Side-chain requirements for a minibinder against a pentapeptide repeat protein

A binder to this site had to cover exposed hydrocarbon while accommodating the polar groups scattered through it. The target, a pentapeptide repeat-containing protein from an unclassified Leptolyngbya, presented leucines and aromatic rings on its loops and strands, beside a helical stretch that mixed aliphatic residues with lysines. Burying such a surface can be favorable, but any charge or hydrogen-bonding group removed from water generally needs a new partner. All structures and outcomes described here came from a structural model and, though plausible, remain unverified predictions.

Target sequence: MTRLPMTGSAEAIAQQKAQKLLQIYGSGRKTFSTAKLVKGHLHVRSPNLEGVILRNAYLADIGLMGSNLAQAVLDGSNLGRADLSETNLMQASFIQANLSKANLNRANLREACLQGADLTDASLKGADLSYANLEGAILDIEMLSTANLYQAILPDGSVHP

Starting binder sequence: MSIEEELKELLKLFGPQAKGIAEMGLHIVKQTIKESSDPKTLEDARKQKKVYEEFLEEEEKKQ

The two are predicted to dock like this:
């Protein structure tokens, strides 16, 4: 198991140290994000990570709700069970990434590259996938029923009207 | 304990996720250095940048 051990005082100490790390993230920003542990995993609300390079990163179970990840490169990364709800992922790249069981509800995925991504059991309710490339992605087509798919490239390579 | 020592200890706490956390932290401190004019903020950000860079260099050697 790769998450932090969760005993009472050890958890409290880890959360205090995570808060100090978030003060760095918040430097020079008007909106303040907070770090916390949710079931032993780091959750950071609304950081600005536009253009960040996170290739092949192990980030399973991380929380990044509401973050700006526009143009981020997450190719090959493990984001299984991550909370990416309400994120800005416009033009982000997830080529060959593991997004199984991730929460992508209401994410902006316009023009995102999702070729070969594993979206098994992910949630995409209300996501905007306009012009996204899902070629070769692994998913149940029913999970796309409430997403915007205008001109998206579907897993079979066809373009959605 | 210095911010540098606290940050090194914090990264050890996250185990295999520490690499990604350090990459995100490095991204943010680079933005801080670019955008801030406050000398204390710049000094702290540069110290933290060095910690993240050294950590990530060590992680790459493990590959």
């Amino acid at each position: 198991m790769t998450r932090l051990p969760m005993t009472g005082s050890a958890e409290a100490i880890a959360q205090q140290k995570a808060q100090k790390l978030l003060q760095i993230y918040g430097s020079g920003r008007k909106t303040f994000s907070t770090a916390k542990l949710v079931k032993g995993h780091l959750h950071v609300r609304s950081p600005n990570l536009e253009g960040v390079i996170l290739r092949n990163a192990y980030l399973a179970d991380i929380g990044l709700m509401g973050s700006n990840l526009a143009q981020a490169v997450l190719d090959g990364s493990n984001l299984g069970r991550a909370d990416l709800s309400e994120t800005n992922l416009m033009q982000a790249s997830f080529i060959q990434a593991n997004l199984s069981k991730a929460n992508l509800n209401r994410a902006n995925l316009r023009e995102a590259c999702l070729q070969g991504a594993d979206l098994t059991d992910a949630s995409l309710k209300g996501a905007d996938l306009s012009y996204a490339n899902l070629e070769g992605a692994i998913l149940d087509i029913e999970m796309l029923s409430t997403a915007n798919l205008y001109q998206a490239i579907l897993p079979d390579g066809s373009v959605h009207p | 304990m210095s911010i540098e020592e606290e940050l090194k200890e914090l990264l050890k706490l996250f185990g295999p996720q520490a690499k990604g956390i350090a990459e995100m932290g490095l991204h943010i401190v680079k933005q801080t250095i670019k955008e801030s004019s406050d000398p204390k903020t710049l000094e702290d950000a540069r110290k933290q940048k060095k910690v993240y860079e050294e950590f990530l260099e060590e992680e790459e050697k493990k590959q």

The binder was a 63-residue design with three helices. Its first helix lay against the target's Lys17, Leu21 and Leu42, its second ran across the surface from Tyr58 to Leu49, and its third approached the target's Ile24. Each candidate was made by editing the best binder so far, termed the reference, and was compared with it.

The first candidate combined Ile21 to Met with Ile28 to Lys, and its predicted binding was much lower. Both isoleucines lay in the second helix, where Ile21 had rested on the target's Leu42 and Ile28 on its Tyr25 and Leu49. The candidate could not be placed reliably on the target. Added flexibility and a charge in a nonpolar contact were both possible causes, which this pairing did not separate.

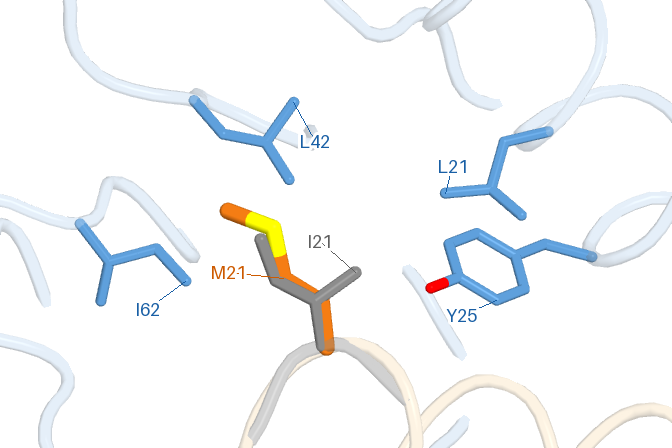
Ile21 to Met, overlaid on the earlier pose near target Leu21, Tyr25, Leu42 and Ile62, with the old side chain gray, the new one orange and target residues blue. Here and below, any dashes link polar atoms that lie close in one sampled model; only those that persist from model to model count as bonds in the text.

For Glu9 to Ala, the predicted outcome was a large loss of affinity. This first-helix glutamate had made no stable contact with the target, yet the alanine variant had no dependable bound arrangement. The contacts did not explain the loss.

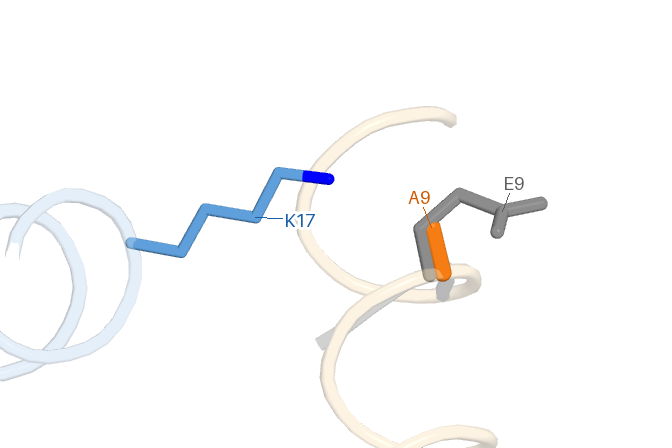
Glu9 to Ala, overlaid on the earlier pose near target Lys17.

With His27 to Ser, engagement with the target was expected to be severely impaired. In the second helix, the histidine had lain against the target's Leu49 and Val52 while hydrogen bonding to the backbone of Glu50. No convincing complex emerged with serine, which was probably too short to do both jobs.

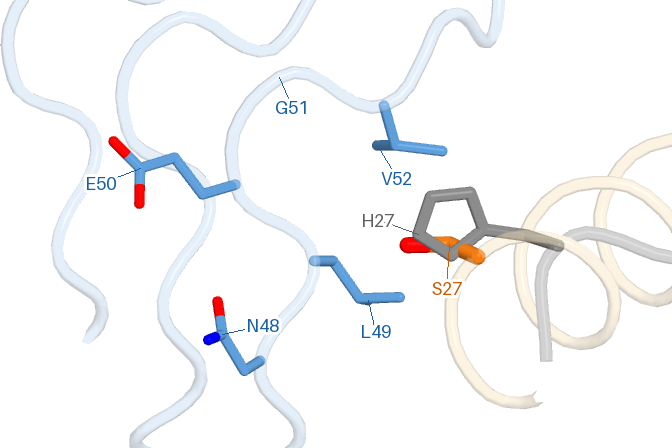
His27 to Ser beside target Leu49, Glu50 and Val52.

For Ile28 to Lys alone, modelled binding was much lower. The isoleucine's packing against the target's Tyr25 and Leu49 gave way to an uncertain placement of the binder, plausibly because a charged amine suited this nonpolar spot poorly. This edit was thus sufficient to account for the first candidate's result, leaving the effect of Ile21 to Met unknown.

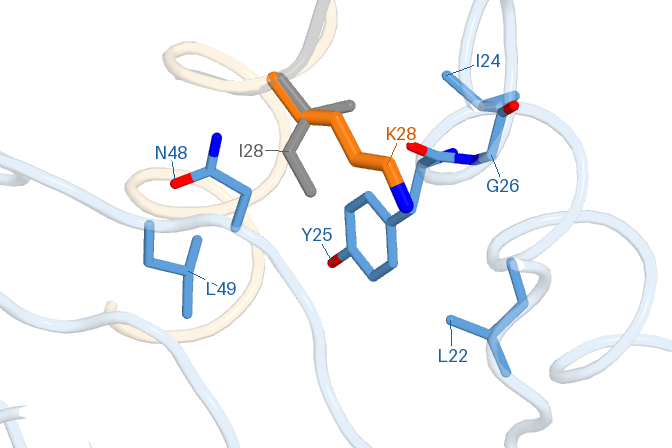
Ile28 to Lys, overlaid on the earlier pose near target Ile24, Tyr25 and Leu49.

Leu13 to Val together with Met24 to Tyr gave a large predicted loss of affinity. Leu13, in the first helix, had touched the target's Leu4, while Met24, in the second, had nestled among its Leu49, Leu54 and Leu64. The model found no reliable binding position. Valine's shorter reach or tyrosine's rigid bulk and hydroxyl could have been responsible.

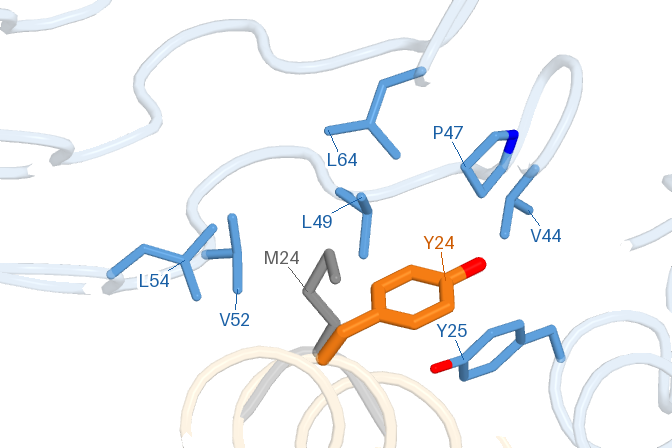
Met24 to Tyr, overlaid on the earlier pose among target Leu49, Leu54 and Leu64.

When the binder took on Glu6 to Arg and Pro16 to Leu, its predicted engagement was greatly impaired. Glu6, in the first helix, had lacked a lasting contact, and Pro16, in the following loop, had leaned on the target's Tyr58. The complex became ill-defined. Arginine may have been repelled by the target's nearby Lys20, or the loop may have changed shape without proline.

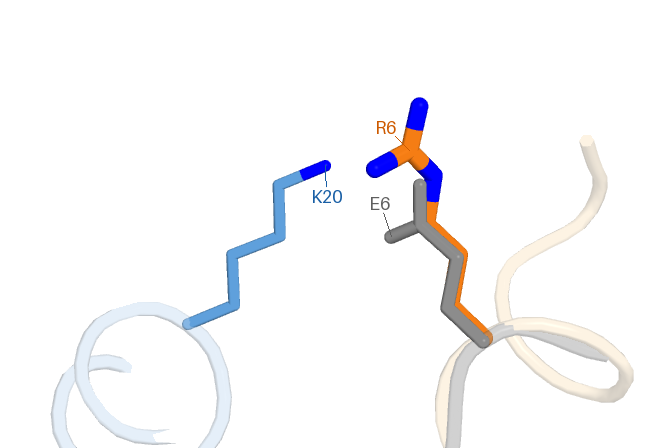
Glu6 to Arg, overlaid on the earlier pose near target Lys20.

For Glu9 to Arg, computed binding was much lower. As with alanine, a residue with no persistent contact had been replaced and no trustworthy complex resulted. Repulsion from the target's Lys17 could not explain both variants, since alanine is neutral. Their shared feature was the removal of a negative charge, which may have helped attract the lysine-bearing helix.

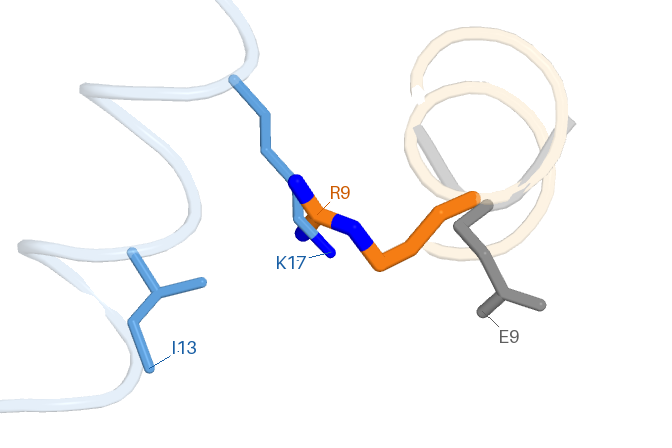
Glu9 to Arg, overlaid on the earlier pose near target Ile13 and Lys17.

The predicted outcome of His27 to Met was a large loss of affinity, again without a well-defined complex. Methionine was in principle long enough to reach the target's Leu49 and Val52, but its side chain could not donate a hydrogen bond to the Glu50 backbone. Together with the serine result, this suggested that the position needed histidine's combination of a flat ring and a well-placed polar group.

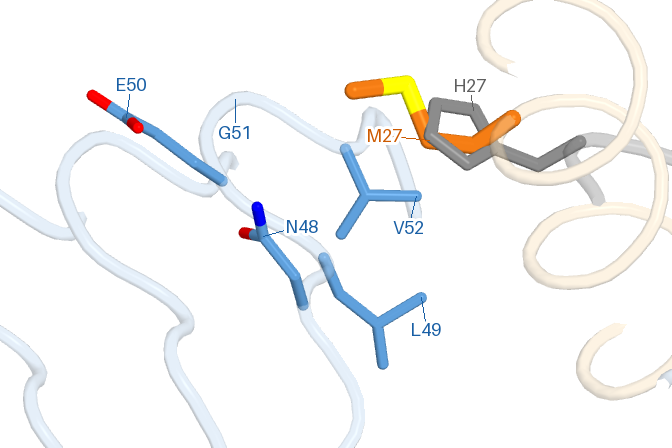
His27 to Met beside target Leu49, Glu50 and Val52.

With Met24 to Phe, engagement was expected to be strongly impaired. Methionine had fitted among the target's Leu49, Leu54 and Leu64, whereas the phenylalanine variant found no secure placement. Since phenylalanine lacks tyrosine's hydroxyl, shape seemed the likelier problem: a flexible chain could thread between leucines where a rigid ring perhaps could not.

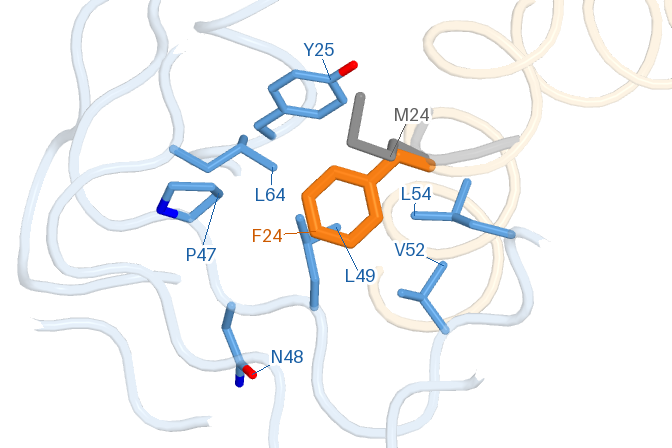
Met24 to Phe, overlaid on the earlier pose among target Leu49, Leu54 and Leu64.

For Glu23 to Leu, predicted binding was higher. This second-helix position packed against the target's Leu54 both before and after the edit, but leucine presumably did so without the cost of shielding a carboxylate from water. Elsewhere, the binder's Glu9 gained a salt bridge to the target's Lys17, consistent with the role inferred for its charge. This candidate became the reference.

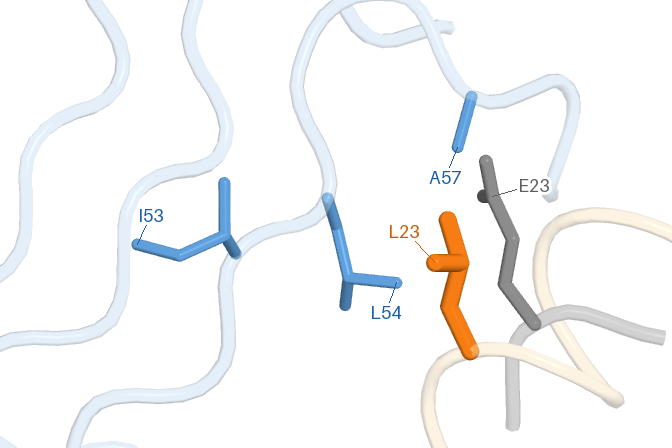
Glu23 to Leu beside target Ile53, Leu54 and Ala57.

Leu10 to Ala combined with Gln17 to Leu produced a large predicted loss of affinity. In the reference, Leu10 of the first helix had touched the target's Leu22, and alanine kept no regular contact. At binder position 17, in the second helix, leucine retained glutamine's packing on the target's Tyr58 and added Leu59, but gave up the hydrogen bond to the Ala60 backbone. The first helix also lost contacts from Glu6, Glu9 and Leu13. Either edit could have driven the decline.

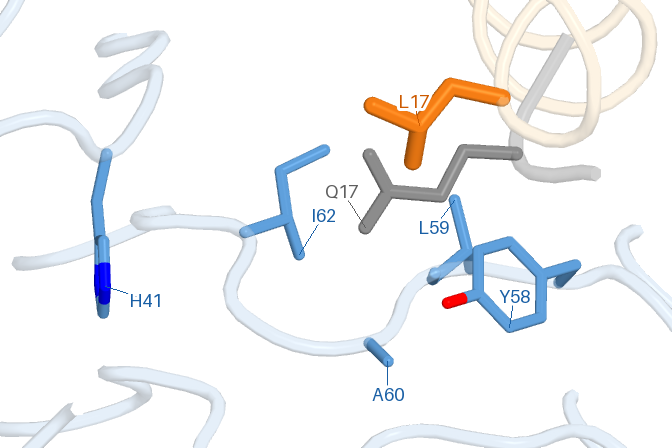
Gln17 to Leu beside target Tyr58, Leu59 and Ala60.

When the binder took on Gly20 to Asp, its modelled engagement was impaired. This second-helix glycine had only grazed the target's Leu54, Ala57 and Leu59. Aspartate pressed against Ala57 and Leu59 and hydrogen bonded to the Tyr58 backbone, while the binder's Leu7 gained a backbone hydrogen bond to the target's Tyr25. The added contacts evidently did not compensate, perhaps because a carboxylate was being crowded into a largely nonpolar space.

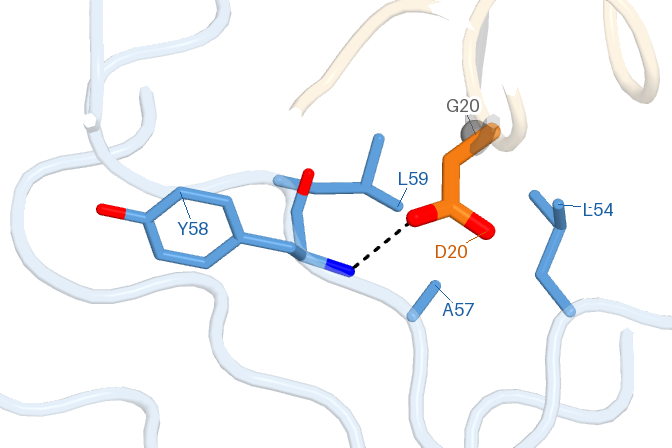
Gly20 to Asp beside target Leu54, Ala57, Tyr58 and Leu59.

For Glu6 to Gln with Gly20 to Ser, predicted binding was much lower. Glu6 had by now been resting on the target's Leu21, and Gly20 had skimmed the patch around its Leu59. The variant could not be positioned with any certainty. Both the lost charge and the introduction of a polar side chain at the glycine were plausible causes.

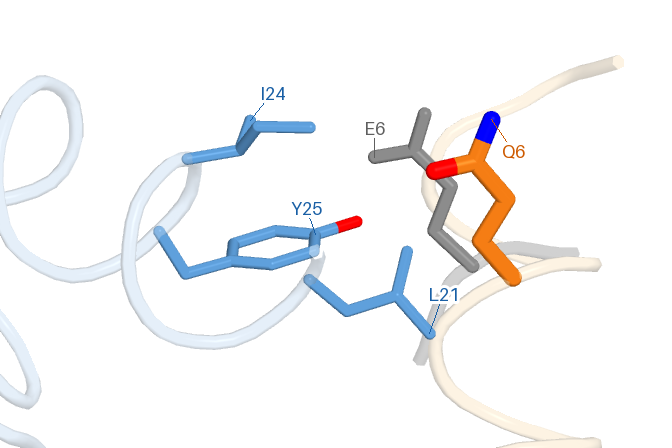
Glu6 to Gln, overlaid on the earlier pose near target Leu21, Ile24 and Tyr25.

The computed outcome of Phe14 to Ala with Gly25 to Ala was a loss of affinity. Phe14, at the end of the first helix, had covered the target's Leu37 and Leu42, which alanine no longer engaged. In the second helix, Gly25 had brushed the target's Phe32, whereas Ala25 packed on its Tyr25. A methyl group seemed unlikely to replace the burial provided by an aromatic ring, although neither edit was tested alone.

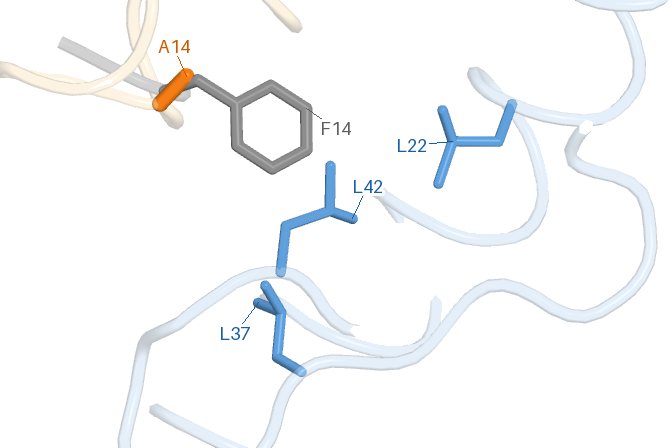
Phe14 to Ala beside target Leu22, Leu37 and Leu42.

With Pro16 to Asp and Gln48 to Glu, engagement was predicted to be greatly enhanced. Aspartate in the loop kept proline's contact with the target's Tyr58. In the third helix, Gln48 had only loosely approached the target's Tyr25, Arg29 and Thr31, whereas glutamate packed against Tyr25 and Thr31 and hydrogen bonded to both. A carboxylate is a strong acceptor for such hydroxyls, which offered an explanation, though the credit belonged to the pair of edits.

The first helix also changed partners. Its Ile3 gained the target's Ile24, its Glu9 exchanged the salt bridge with Lys17 for one with Lys20, and its Glu6 and Leu10 left the target's Leu21 and Leu22, respectively. This candidate, retaining Leu23, became the reference.

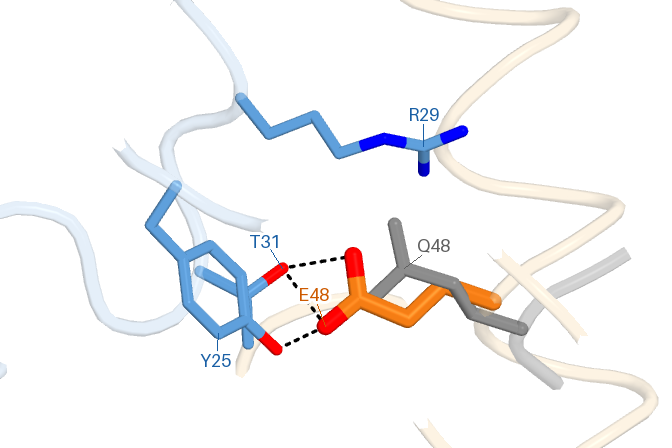
Gln48 to Glu beside target Tyr25, Arg29 and Thr31.

For Phe14 to Leu, modelled binding was much lower. Phenylalanine had spanned the target's Lys17, Leu37 and Leu42, but leucine made no sustained contact. Along the same helix, the binder's Ile3 and Glu6 left the target's Ile24, Glu6 lost its salt bridge to Lys20, and Glu9 paired with Lys17 again. As the alanine variant had suggested, a smaller hydrophobic group seemed unable to fill the ring's place.

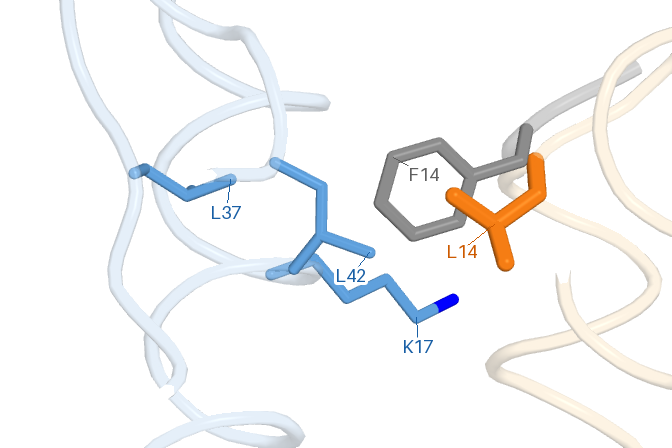
Phe14 to Leu beside target Lys17, Leu37 and Leu42.

Asp16 to Leu together with Leu23 to Ile gave a large predicted loss of affinity. The edited positions still touched the target's Tyr58 and Leu54, respectively, so their own contacts did not explain the result. Farther away, the binder's Ile3 and Leu7 lost the target's Ile24, and Glu6 lost its salt bridge to Lys20. An altered loop, or the poorer fit of a beta-branched residue in a helix, might have shifted the binder.

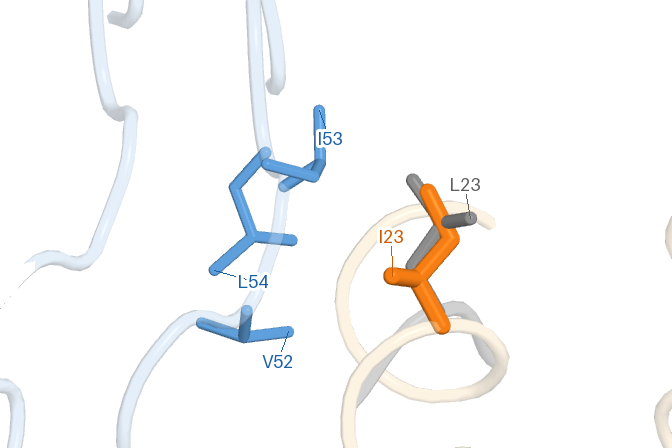
Leu23 to Ile beside target Val52, Ile53 and Leu54.

When the binder took on Glu6 to Asp and Leu13 to Phe, its expected engagement was impaired. Glu6 had formed a salt bridge with the target's Lys20, hydrogen bonded to Gln23 and lain along Gln23 and Ile24; the shorter aspartate only touched Leu21. Leu13 had packed on the target's Gln16, Lys17 and Lys20, whereas phenylalanine met Gln15, Ala18 and Leu37. The binder's Ile3, Leu7 and Glu9 also lost packing, while Leu10 regained the target's Leu22. The first helix appeared to have been displaced, whether by the shorter acid, the larger ring or both.

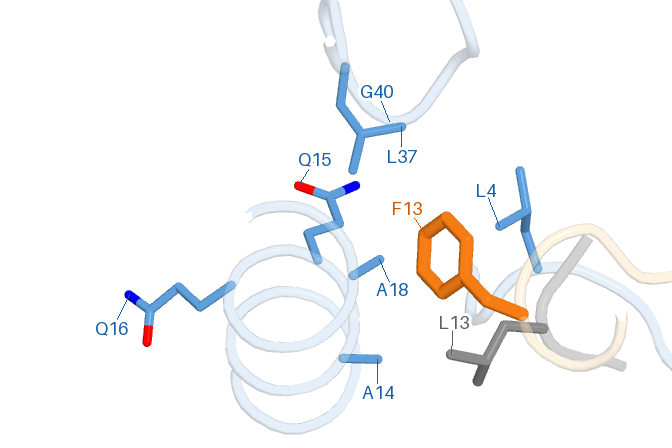
Leu13 to Phe beside target Gln15, Ala18 and Leu37.

The best design overall therefore carried Glu23 to Leu, Pro16 to Asp and Gln48 to Glu. Its predicted binding was far better than that of the starting binder, and its interface was modelled with confidence.

Final binder sequence: MSIEEELKELLKLFGDQAKGIALMGLHIVKQTIKESSDPKTLEDARKEKKVYEEFLEEEEKKQ

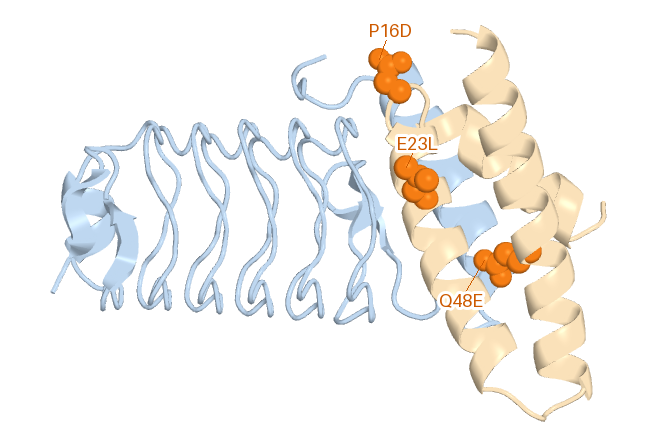
The final complex, with the target pale blue, the binder pale orange and side chains that differ from the start shown as orange spheres.

Taken together, the predictions favored a closely fitted nonpolar center. On the binder, this meant an aromatic ring at position 14 over the target's Leu37 and Leu42, leucine at 23 against Leu54, flexible methionine at 24 among Leu49, Leu54, Ile62 and Leu64, and isoleucine at 28 against Thr31, Phe32 and Leu49. Binder residues Ile3, Leu7, Leu10, Leu13 and Ile21 extended this packing in the final model, although none was edited in isolation.

Around that center, the predictions favored polar groups with specific partners. The binder's His27 and Gln17 bonded to the target backbone at Glu50 and Ala60, and its Glu6 and Glu9 paired with the target's Lys20. In the third helix, the binder's Glu48 bonded to the target's Tyr25 and Thr31, its Tyr52 to Tyr25, and its Asp44 to Arg29. Aspartate at binder position 16, against the target's Tyr58, was favored jointly with Glu48. The changes to avoid, according to the predictions, were charged side chains at binder positions 20 and 28, aromatic rings at 24, smaller side chains at 14, and the loss of either the histidine at 27 or the negative charge at 9.